# Tuning a minibinder against a DUF1795 domain-containing protein

The target is a DUF1795 domain-containing protein.

Target sequence: MTYRINEFQFQLPAGELQDATINILKFPELGTSLIVSRSLLAEGETLHSNFNDQLQRLEKQVQDLRYQPGVDVRLGAAQEVEGIELRSQFNKGNDKVFQYQLALVLPGTRKMLALSYVKADKLGDAEAAHWSTIKSSLVFDVLQ

Starting binder sequence: NKRKRELRRLINQIASALGFDYEMELGDEDEDGRFDLELEVELDGYSSELDARGTPDEIIAALQQFLSEFKARVNQ

A model of the two together, with the target as the first chain:
């Protein structure tokens, strides 16, 4: 099985793989970051239950959490991947966090990905355009 | 210090996005442009601590590796 990153690809050794990589992309012009994480849904856990659990944990750990209700979305060129999108803000200490979040599960798997587009100041039209571009351009190669 | 504030904000953004309960201490920039980070994380009864020293880029790389390893431990 081939494992690919931006710079190269290689064949995975035989055996079980747990991919725990995190992507961190900084966009200096807008002062934003995109954070991508990977996890496995537990048995009996759904995308929605996992998403709600994460939101509840965040509420206990930060100050002044505000969020719009999560919205079900479809992702990929053929809209083949289910996701949940949320816009939220909160304080951690003296720092403000404003973010767009997207969680999705690769069909036929328990592989979950979370994308967070974050800024230390309010999200305006430019940030929304960045976020829209990221979401609308997702392509899922593993769904062959 | 602008570089310190930017680094602190980025760490908060990353850790919050991953859903960890955490406490951070970030030291002042030294004459070589390096910082000392202490980060304690907790999730689902697991806990761990990172002590890292470096430039902002080196700190974020160490943080990325540490959080990836912690998340993998929690999800096993």
């Amino acid at each position: 099985m081939t494992y690919r990153i931006n710079e190269f690809q290689f064949q995975l050794p035989a055996g079980e793989l747990q991919d725990a990589t995190i992507n961190i992309l900084k966009f200096p012009e807008l002062g934003t970051s995109l954070i991508v994480s990977r996890s496995l849904l537990a048995e009996g856990e759904t995308l929605h239950s996992n998403f709600n659990d994460q939101l509840q944990r965040l509420e206990k750990q930060v100050q002044d959490l505000r969020y719009q209700p999560g919205v079900d979305v479809r992702l990929g060129a053929a809209q083949e991947v289910e996701g949940i999108e949320l816009r939220s803000q909160f304080n951690k200490g003296n720092d403000k966090v404003f973010q767009y979040q997207l969680a999705l599960v690769l069909p036929g798997t328990r592989k979950m990905l979370a994308l967070s587009y974050v800024k230390a100041d309010k999200l305006g039209d430019a940030e929304a355009a960045h976020w829209s571009t990221i979401k609308s351009s997702l392509v899922f190669d593993v769904l062959q | 210090n602008k570089r310190k504030r930017e680094l602190r904000r980025l760490i908060n953004q990353i850790a919050s996005a991953l859903g960890f309960d955490y406490e951070m201490e970030l030291g002042d920039e030294d004459e070589d442009g390096r910082f000392d980070l202490e980060l304690e994380v907790e999730l689902d009864g697991y806990s761990s601590e990172l002590d890292a020293r470096g430039t902002p880029d080196e700190i974020i790389a160490a943080l990325q590796q540490f959080l990836s390893e912690f998340k993998a431990r929690v999800n096993q």

Every structure and binding outcome described here is computed, not measured.

## Q64F and L67I

Q: In the binder's second helix, Q64 hydrogen-bonds to the backbone of target I22 and rests against target I24, while L67 grazes I22. What do Q64F and L67I do?

A: The pair is predicted to be very harmful, so the starting design remains the parent sequence. No reliable binding mode emerges. Phenylalanine cannot make glutamine's hydrogen bond, which may contribute.

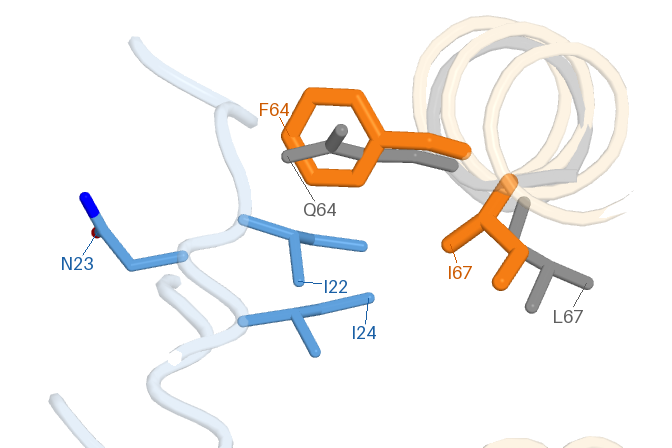
Q64F and L67I beside target I22, N23 and I24, with old side chains in gray, new ones in orange and target residues in blue. Dashes in these pictures mark polar contacts in a single prediction; the discussion ignores those that don't recur across predictions.

## Q13H and I60F

Q: Binder Q13, in the first helix, sits against target V118, and I60, in the second, brushes target I24. How do Q13H and I60F fare?

A: This variant is predicted to bind more weakly and is dropped. Its placement on the target is uncertain, so contacts cannot explain the result.

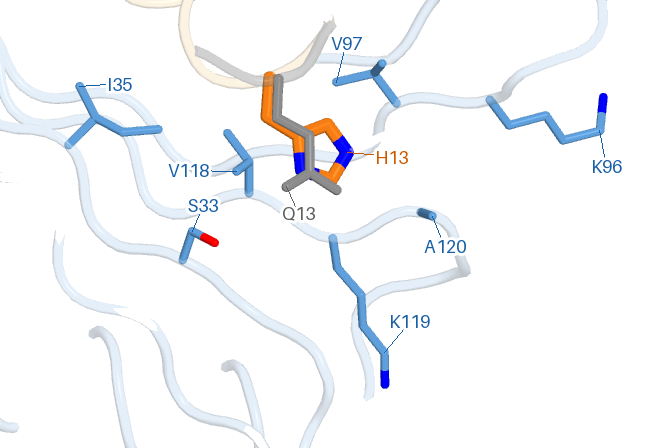
Q13H among target residues including V97, V118 and A120.

## D44N and K71L

Q: The binder's loop residue D44 forms a salt bridge with target R57, and K71, in the second helix, lightly touches target S37, R38 and S39. What follows from D44N and K71L?

A: The modelled interface deteriorates sharply, and the parent sequence stays. Both replacements remove a charge, but with no dependable complex to inspect, neither can be singled out.

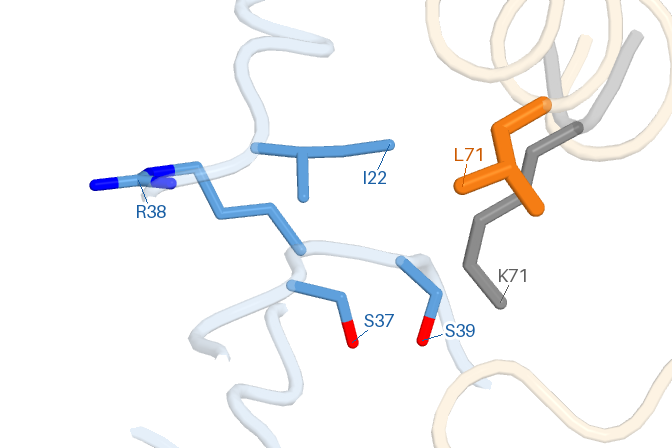
K71L near target I22, S37, R38 and S39.

## S16T and N75Q

Q: Binder S16, in the first helix, leans on target F90, while N75, late in the second, skims target Q18 and S39. What happens with S16T and N75Q?

A: The modelled interface improves, and both replacements enter the parent sequence. T16 contacts target L58 as well as F90, and Q75 adds a faint touch on target L40. Threonine's extra methyl group plausibly suits the hydrophobic patch, though the longer glutamine may also help.

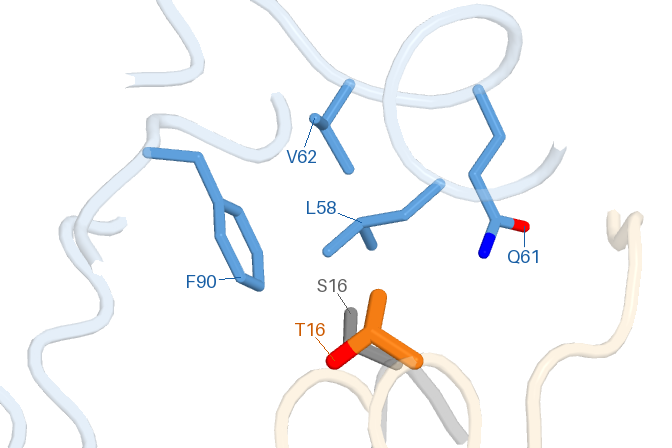
S16T beside target L58, Q61, V62 and F90.

## T16I and Q75I

Q: Binder T16 now lies against target L58 and F90, and Q75 grazes target Q18, S39 and L40. What about T16I and Q75I?

A: The pair is predicted to be harmful and is not kept. I16 retains F90 but trades L58 for target V62 and K92, I75 loses S39, and binder Y22 gains target Q61. Isoleucine may fit less neatly at 16, or position 75 may prefer a polar group.

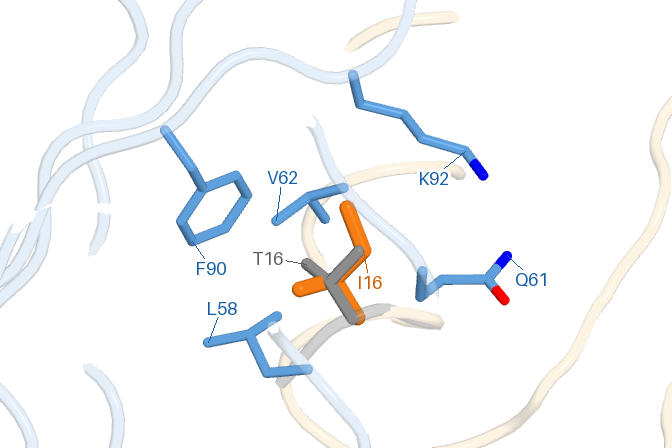
T16I with target L58, V62, F90 and K92.

## N12W and Y22W

Q: Binder N12, in the first helix, hydrogen-bonds to target D95. Both it and Y22, in the first strand, contact target K92. How do N12W and Y22W perform?

A: The variant is predicted to bind much more weakly and is discarded. Yet contacts multiply: W12 meets target F90, K92, D95 and V97, and W22 keeps K92 while hydrogen-bonding to target Q61. The lost hydrogen bond to D95, or the difficulty of fitting two large rings, may outweigh these gains.

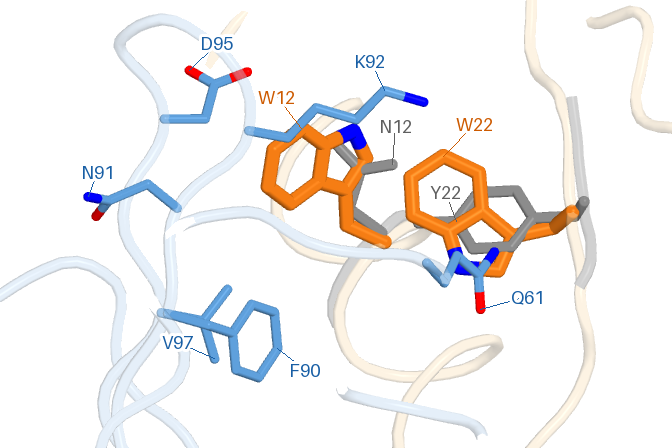
N12W and Y22W amid target Q61, F90, K92, D95 and V97.

## A17F and D21L

Q: In the binder's first helix, A17 rests on target I35, while D21, in the first strand, brushes target Q61. What is the effect of A17F and D21L?

A: The modelled interface deteriorates, leaving the parent sequence unchanged. F17 keeps I35 and reaches target A114, L115 and S116, while L21 remains peripheral. Binder K71 gains a hydrogen bond to the backbone of target R38, but T16 loses target L58, suggesting that the ring nudges the helix out of position.

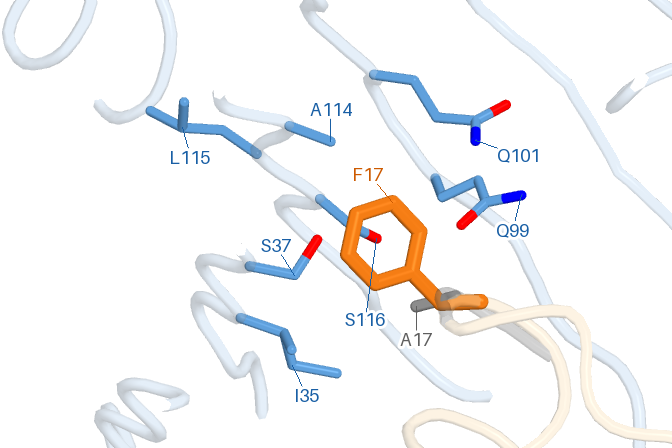
A17F near target I35, A114, L115 and S116.

## S68F and A72S

Q: On the binder's second helix, S68 hydrogen-bonds to the backbone of target A20, and A72 lightly touches target Q18 and A20. Where do S68F and A72S lead?

A: They are predicted to be very harmful and are left behind. The binder has no trustworthy placement. One possible cause is that phenylalanine removes serine's hydroxyl while crowding the target loop.

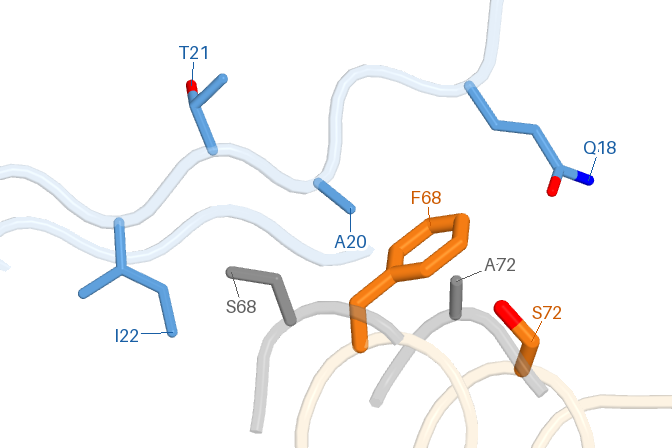
S68F and A72S beside target Q18, A20, T21 and I22.

## Y22D and L67D

Q: Binder Y22 lies against target K92, and L67 just reaches target I22. What if both become acidic, through Y22D and L67D?

A: Binding is predicted to be far weaker, and the parent sequence stands. D22 forms a salt bridge with K92 and D67 presses against I22, but binder L10, I14 and T16 lose target K26, I35 and L58, respectively. The new charge pair probably cannot compensate for a loosened first helix and a carboxylate beside a hydrophobic side chain.

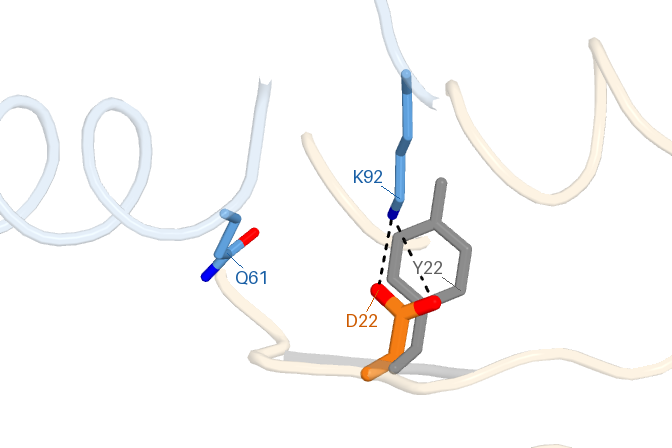
Y22D with target Q61 and K92.

## G19K and Q64E

Q: The binder's loop residue G19 skims target R57 and Q61, while Q64 bonds to the backbone of target I22 and contacts I24. What comes of G19K and Q64E?

A: This combination is predicted to be harmful and is set aside. K19 meets target Q54, and binder K71 gains a bond to the backbone of target R38. E64 keeps I24 but loses its hydrogen bond, perhaps because glutamate lacks glutamine's donor group. Giving up a flexible glycine could also matter.

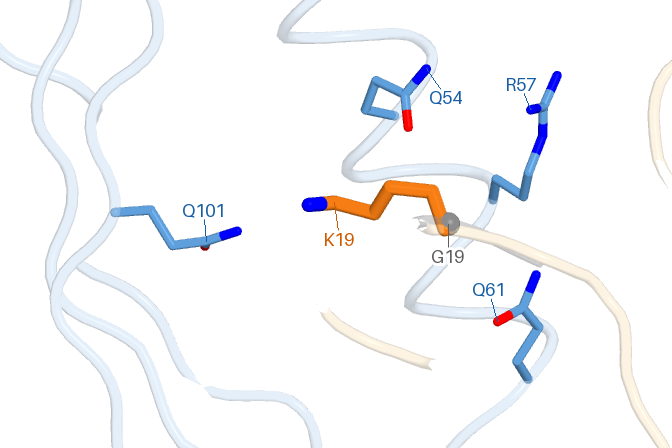
G19K near target Q54, R57 and Q61.

## I60Y and K71L

Q: Binder I60 has only glancing contact with target I24, as does K71 with target S37, R38 and S39. How does a variant with I60Y and K71L do?

A: It is predicted to bind much more weakly, and neither replacement is kept. No convincing complex forms. Both variants containing K71L fare badly, which casts suspicion on leucine there, but both with an aromatic ring at 60 also lose ground.

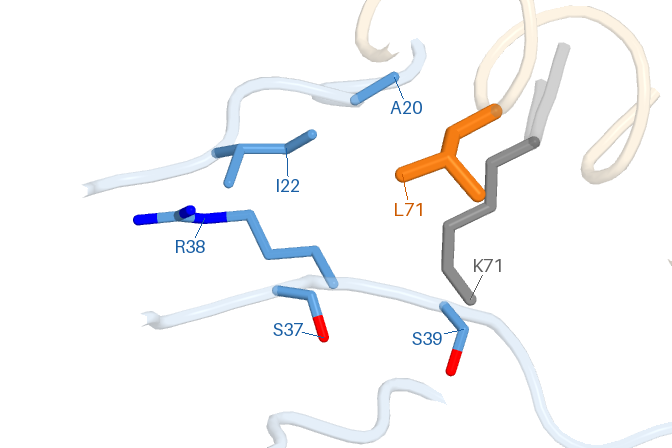
K71L alongside target A20, I22, S37, R38 and S39.

## F20I and D44F

Q: In the binder's loops, the backbone of F20 hydrogen-bonds to target Q61, and D44 pairs with the charge of target R57. What do F20I and D44F bring?

A: Together they are predicted to be helpful, and both join the parent sequence. I20 only grazes Q61 in this model, while F44 lies against R57. Aromatic rings can pack well against arginine, which may be why the salt bridge is dispensable, although the gain could come from either replacement.

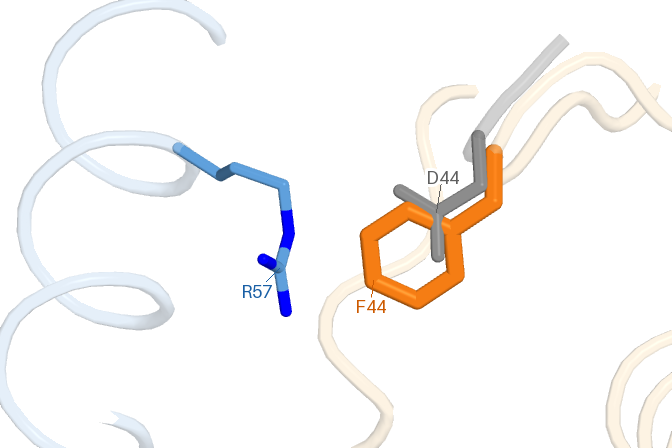
D44F next to target R57.

## S68T and Q76K

Q: Binder S68 hydrogen-bonds to the backbone of target A20, and the terminal Q76 brushes target Q18. What changes with S68T and Q76K?

A: The modelled interface deteriorates, so the variant is dropped. T68 loses the hydrogen bond and only skims target A20, T21 and I22, while K76 stays marginal. Binder A72 also loses its backbone bond to Q18. Threonine retains a hydroxyl, but its added methyl may spoil the close approach to this loop.

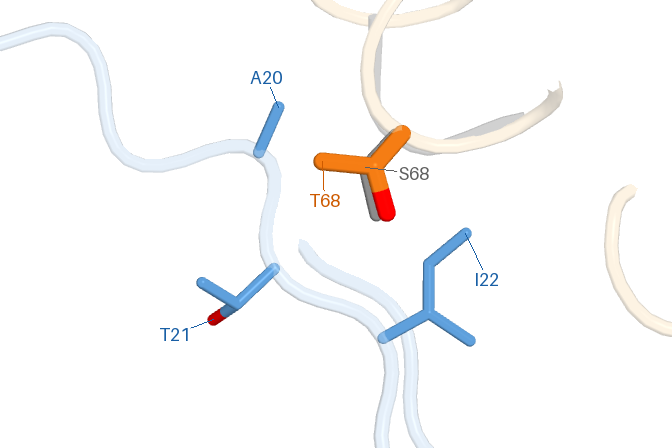
S68T beside target A20, T21 and I22.

## R8K and T16E

Q: On the binder's first helix, R8 makes a salt bridge with target D95, and T16 contacts target L58 and F90. What results from R8K and T16E?

A: The pair is predicted to be very harmful and is not adopted. K8 hardly reaches D95, while E16 stays against L58 and F90. Binder N12 loses target K92, and A72 loses its bond to target Q18. Likely costs are the broken salt bridge and a charge placed on a hydrophobic patch.

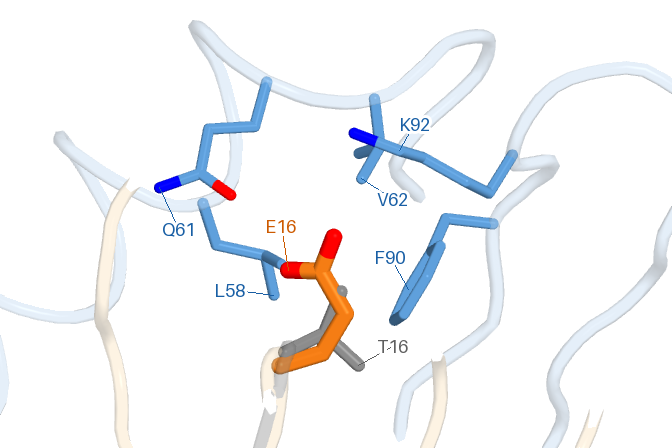
T16E among target L58, V62, F90 and K92.

## R9Q and K71R

Q: Binder R9, in the first helix, lies against target D95 and forms a salt bridge with it. K71 grazes target Q18, S37, R38 and S39. How do R9Q and K71R fare?

A: This variant is predicted to bind more tightly and becomes the parent sequence. Q9 keeps contact with D95 without the salt bridge, and R71 hydrogen-bonds to the backbone of R38. Arginine's reach and multiple donor groups may secure a bond that lysine makes only in some models, though R9Q could contribute too.

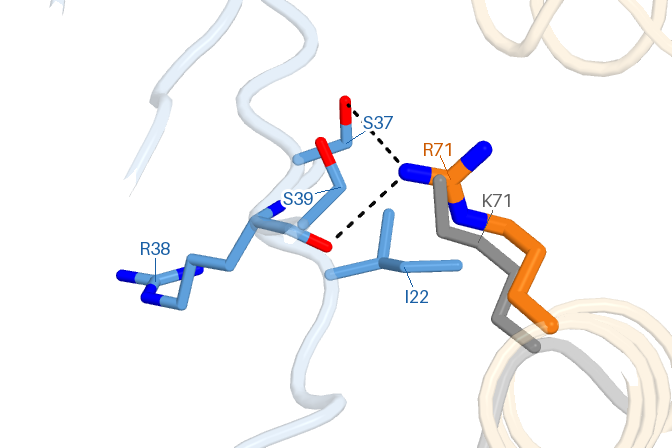
K71R with target I22, S37, R38 and S39.

## R8V and L43Y

Q: Binder R8 still forms its salt bridge with target D95, and L43, in the second strand, rests against target R57. What happens with R8V and L43Y?

A: The replacements are predicted to be harmful, and the parent sequence holds. V8 scarcely touches D95, while Y43 keeps the R57 contact. As with R8K, the missing salt bridge is a plausible cause, but neither variant isolates it.

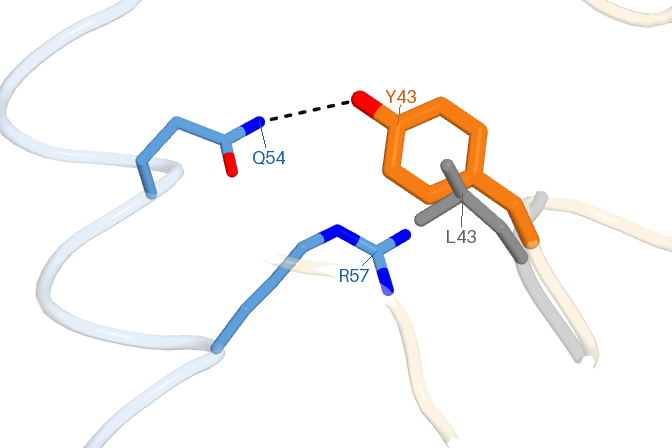
L43Y near target Q54 and R57.

## D21H and R71D

Q: Binder D21 lightly touches target Q61, and R71 bonds to the backbone of target R38. What do D21H and R71D do?

A: The variant is predicted to bind more weakly and is discarded. H21 remains peripheral, and D71 merely brushes target I22 and R38. Aspartate is short and lacks arginine's donor groups, which probably explains the lost bond.

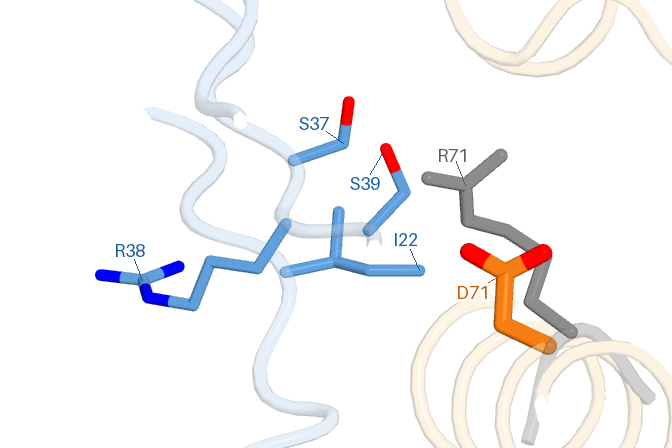
R71D beside target I22, S37, R38 and S39.

## Y22F and R71A

Q: Binder Y22 now lies against target Q61 and K92, while R71 holds the backbone of target R38. What follows from Y22F and R71A?

A: The modelled interface deteriorates greatly, and neither replacement is kept. F22 retains only K92, and A71 makes no consistent contact. Binder D21 settles against Q61, but N12 loses K92, T16 loses target L58, and I20 loses a backbone bond to Q61 present in the parent sequence. Trimming both side chains seems to unsettle the wider interface.

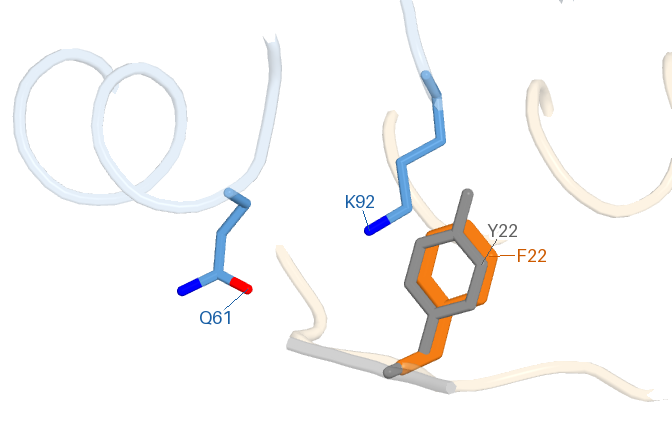
Y22F with target Q61 and K92.

## The final design

The best design carries R9Q, S16T, F20I, D44F, K71R and N75Q. It is predicted to bind much more tightly than the starting design, with a confidently modelled interface.

Final binder sequence: NKRKRELRQLINQIATALGIDYEMELGDEDEDGRFDLELEVELFGYSSELDARGTPDEIIAALQQFLSEFRARVQQ

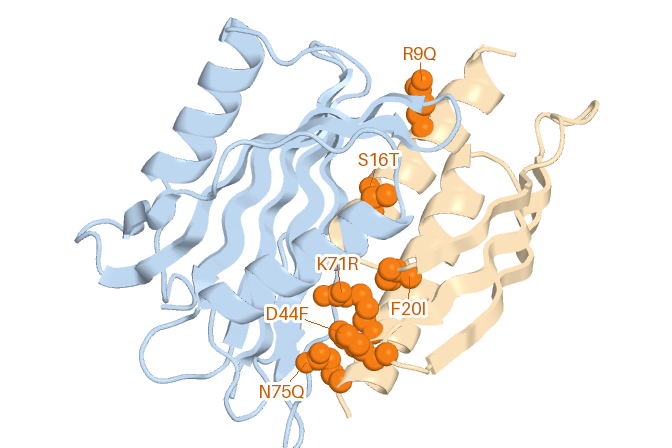
The whole final complex, with the target in pale blue, the binder in pale orange and side chains that differ from the start as orange spheres.

## What this target wants from a binder

Because replacements come in pairs, preferences at single positions are inferences. On the binder's first helix, the predictions favor modestly sized side chains for hydrophobic packing: I14, A17 and L18 cover target I22, I24 and I35, and T16 meets target L58 and F90. Binder L10 and Q13 add contacts with target K26 and V118, while positively charged R8 and the amides Q9 and N12 engage target D95.

On the second helix, they favor side chains that hydrogen-bond to the target's backbone. Binder Q64, S68, R71 and Q75 bond to target I22, A20, R38 and L40, respectively. Elsewhere, they favor tyrosine at binder position 22, against target Q61 and K92, and nonpolar L43 and F44 against target R57.

The predictions disfavor bulky rings at binder positions 12, 17, 60, 64 and 68, acidic residues at 16, 22, 64, 67 and 71, and shorter substitutes for R8 or R71. Even threonine at 68 appears costly. Extra contacts alone are a poor guide, since several variants gain them while losing established hydrogen bonds or packing and are predicted to bind more weakly.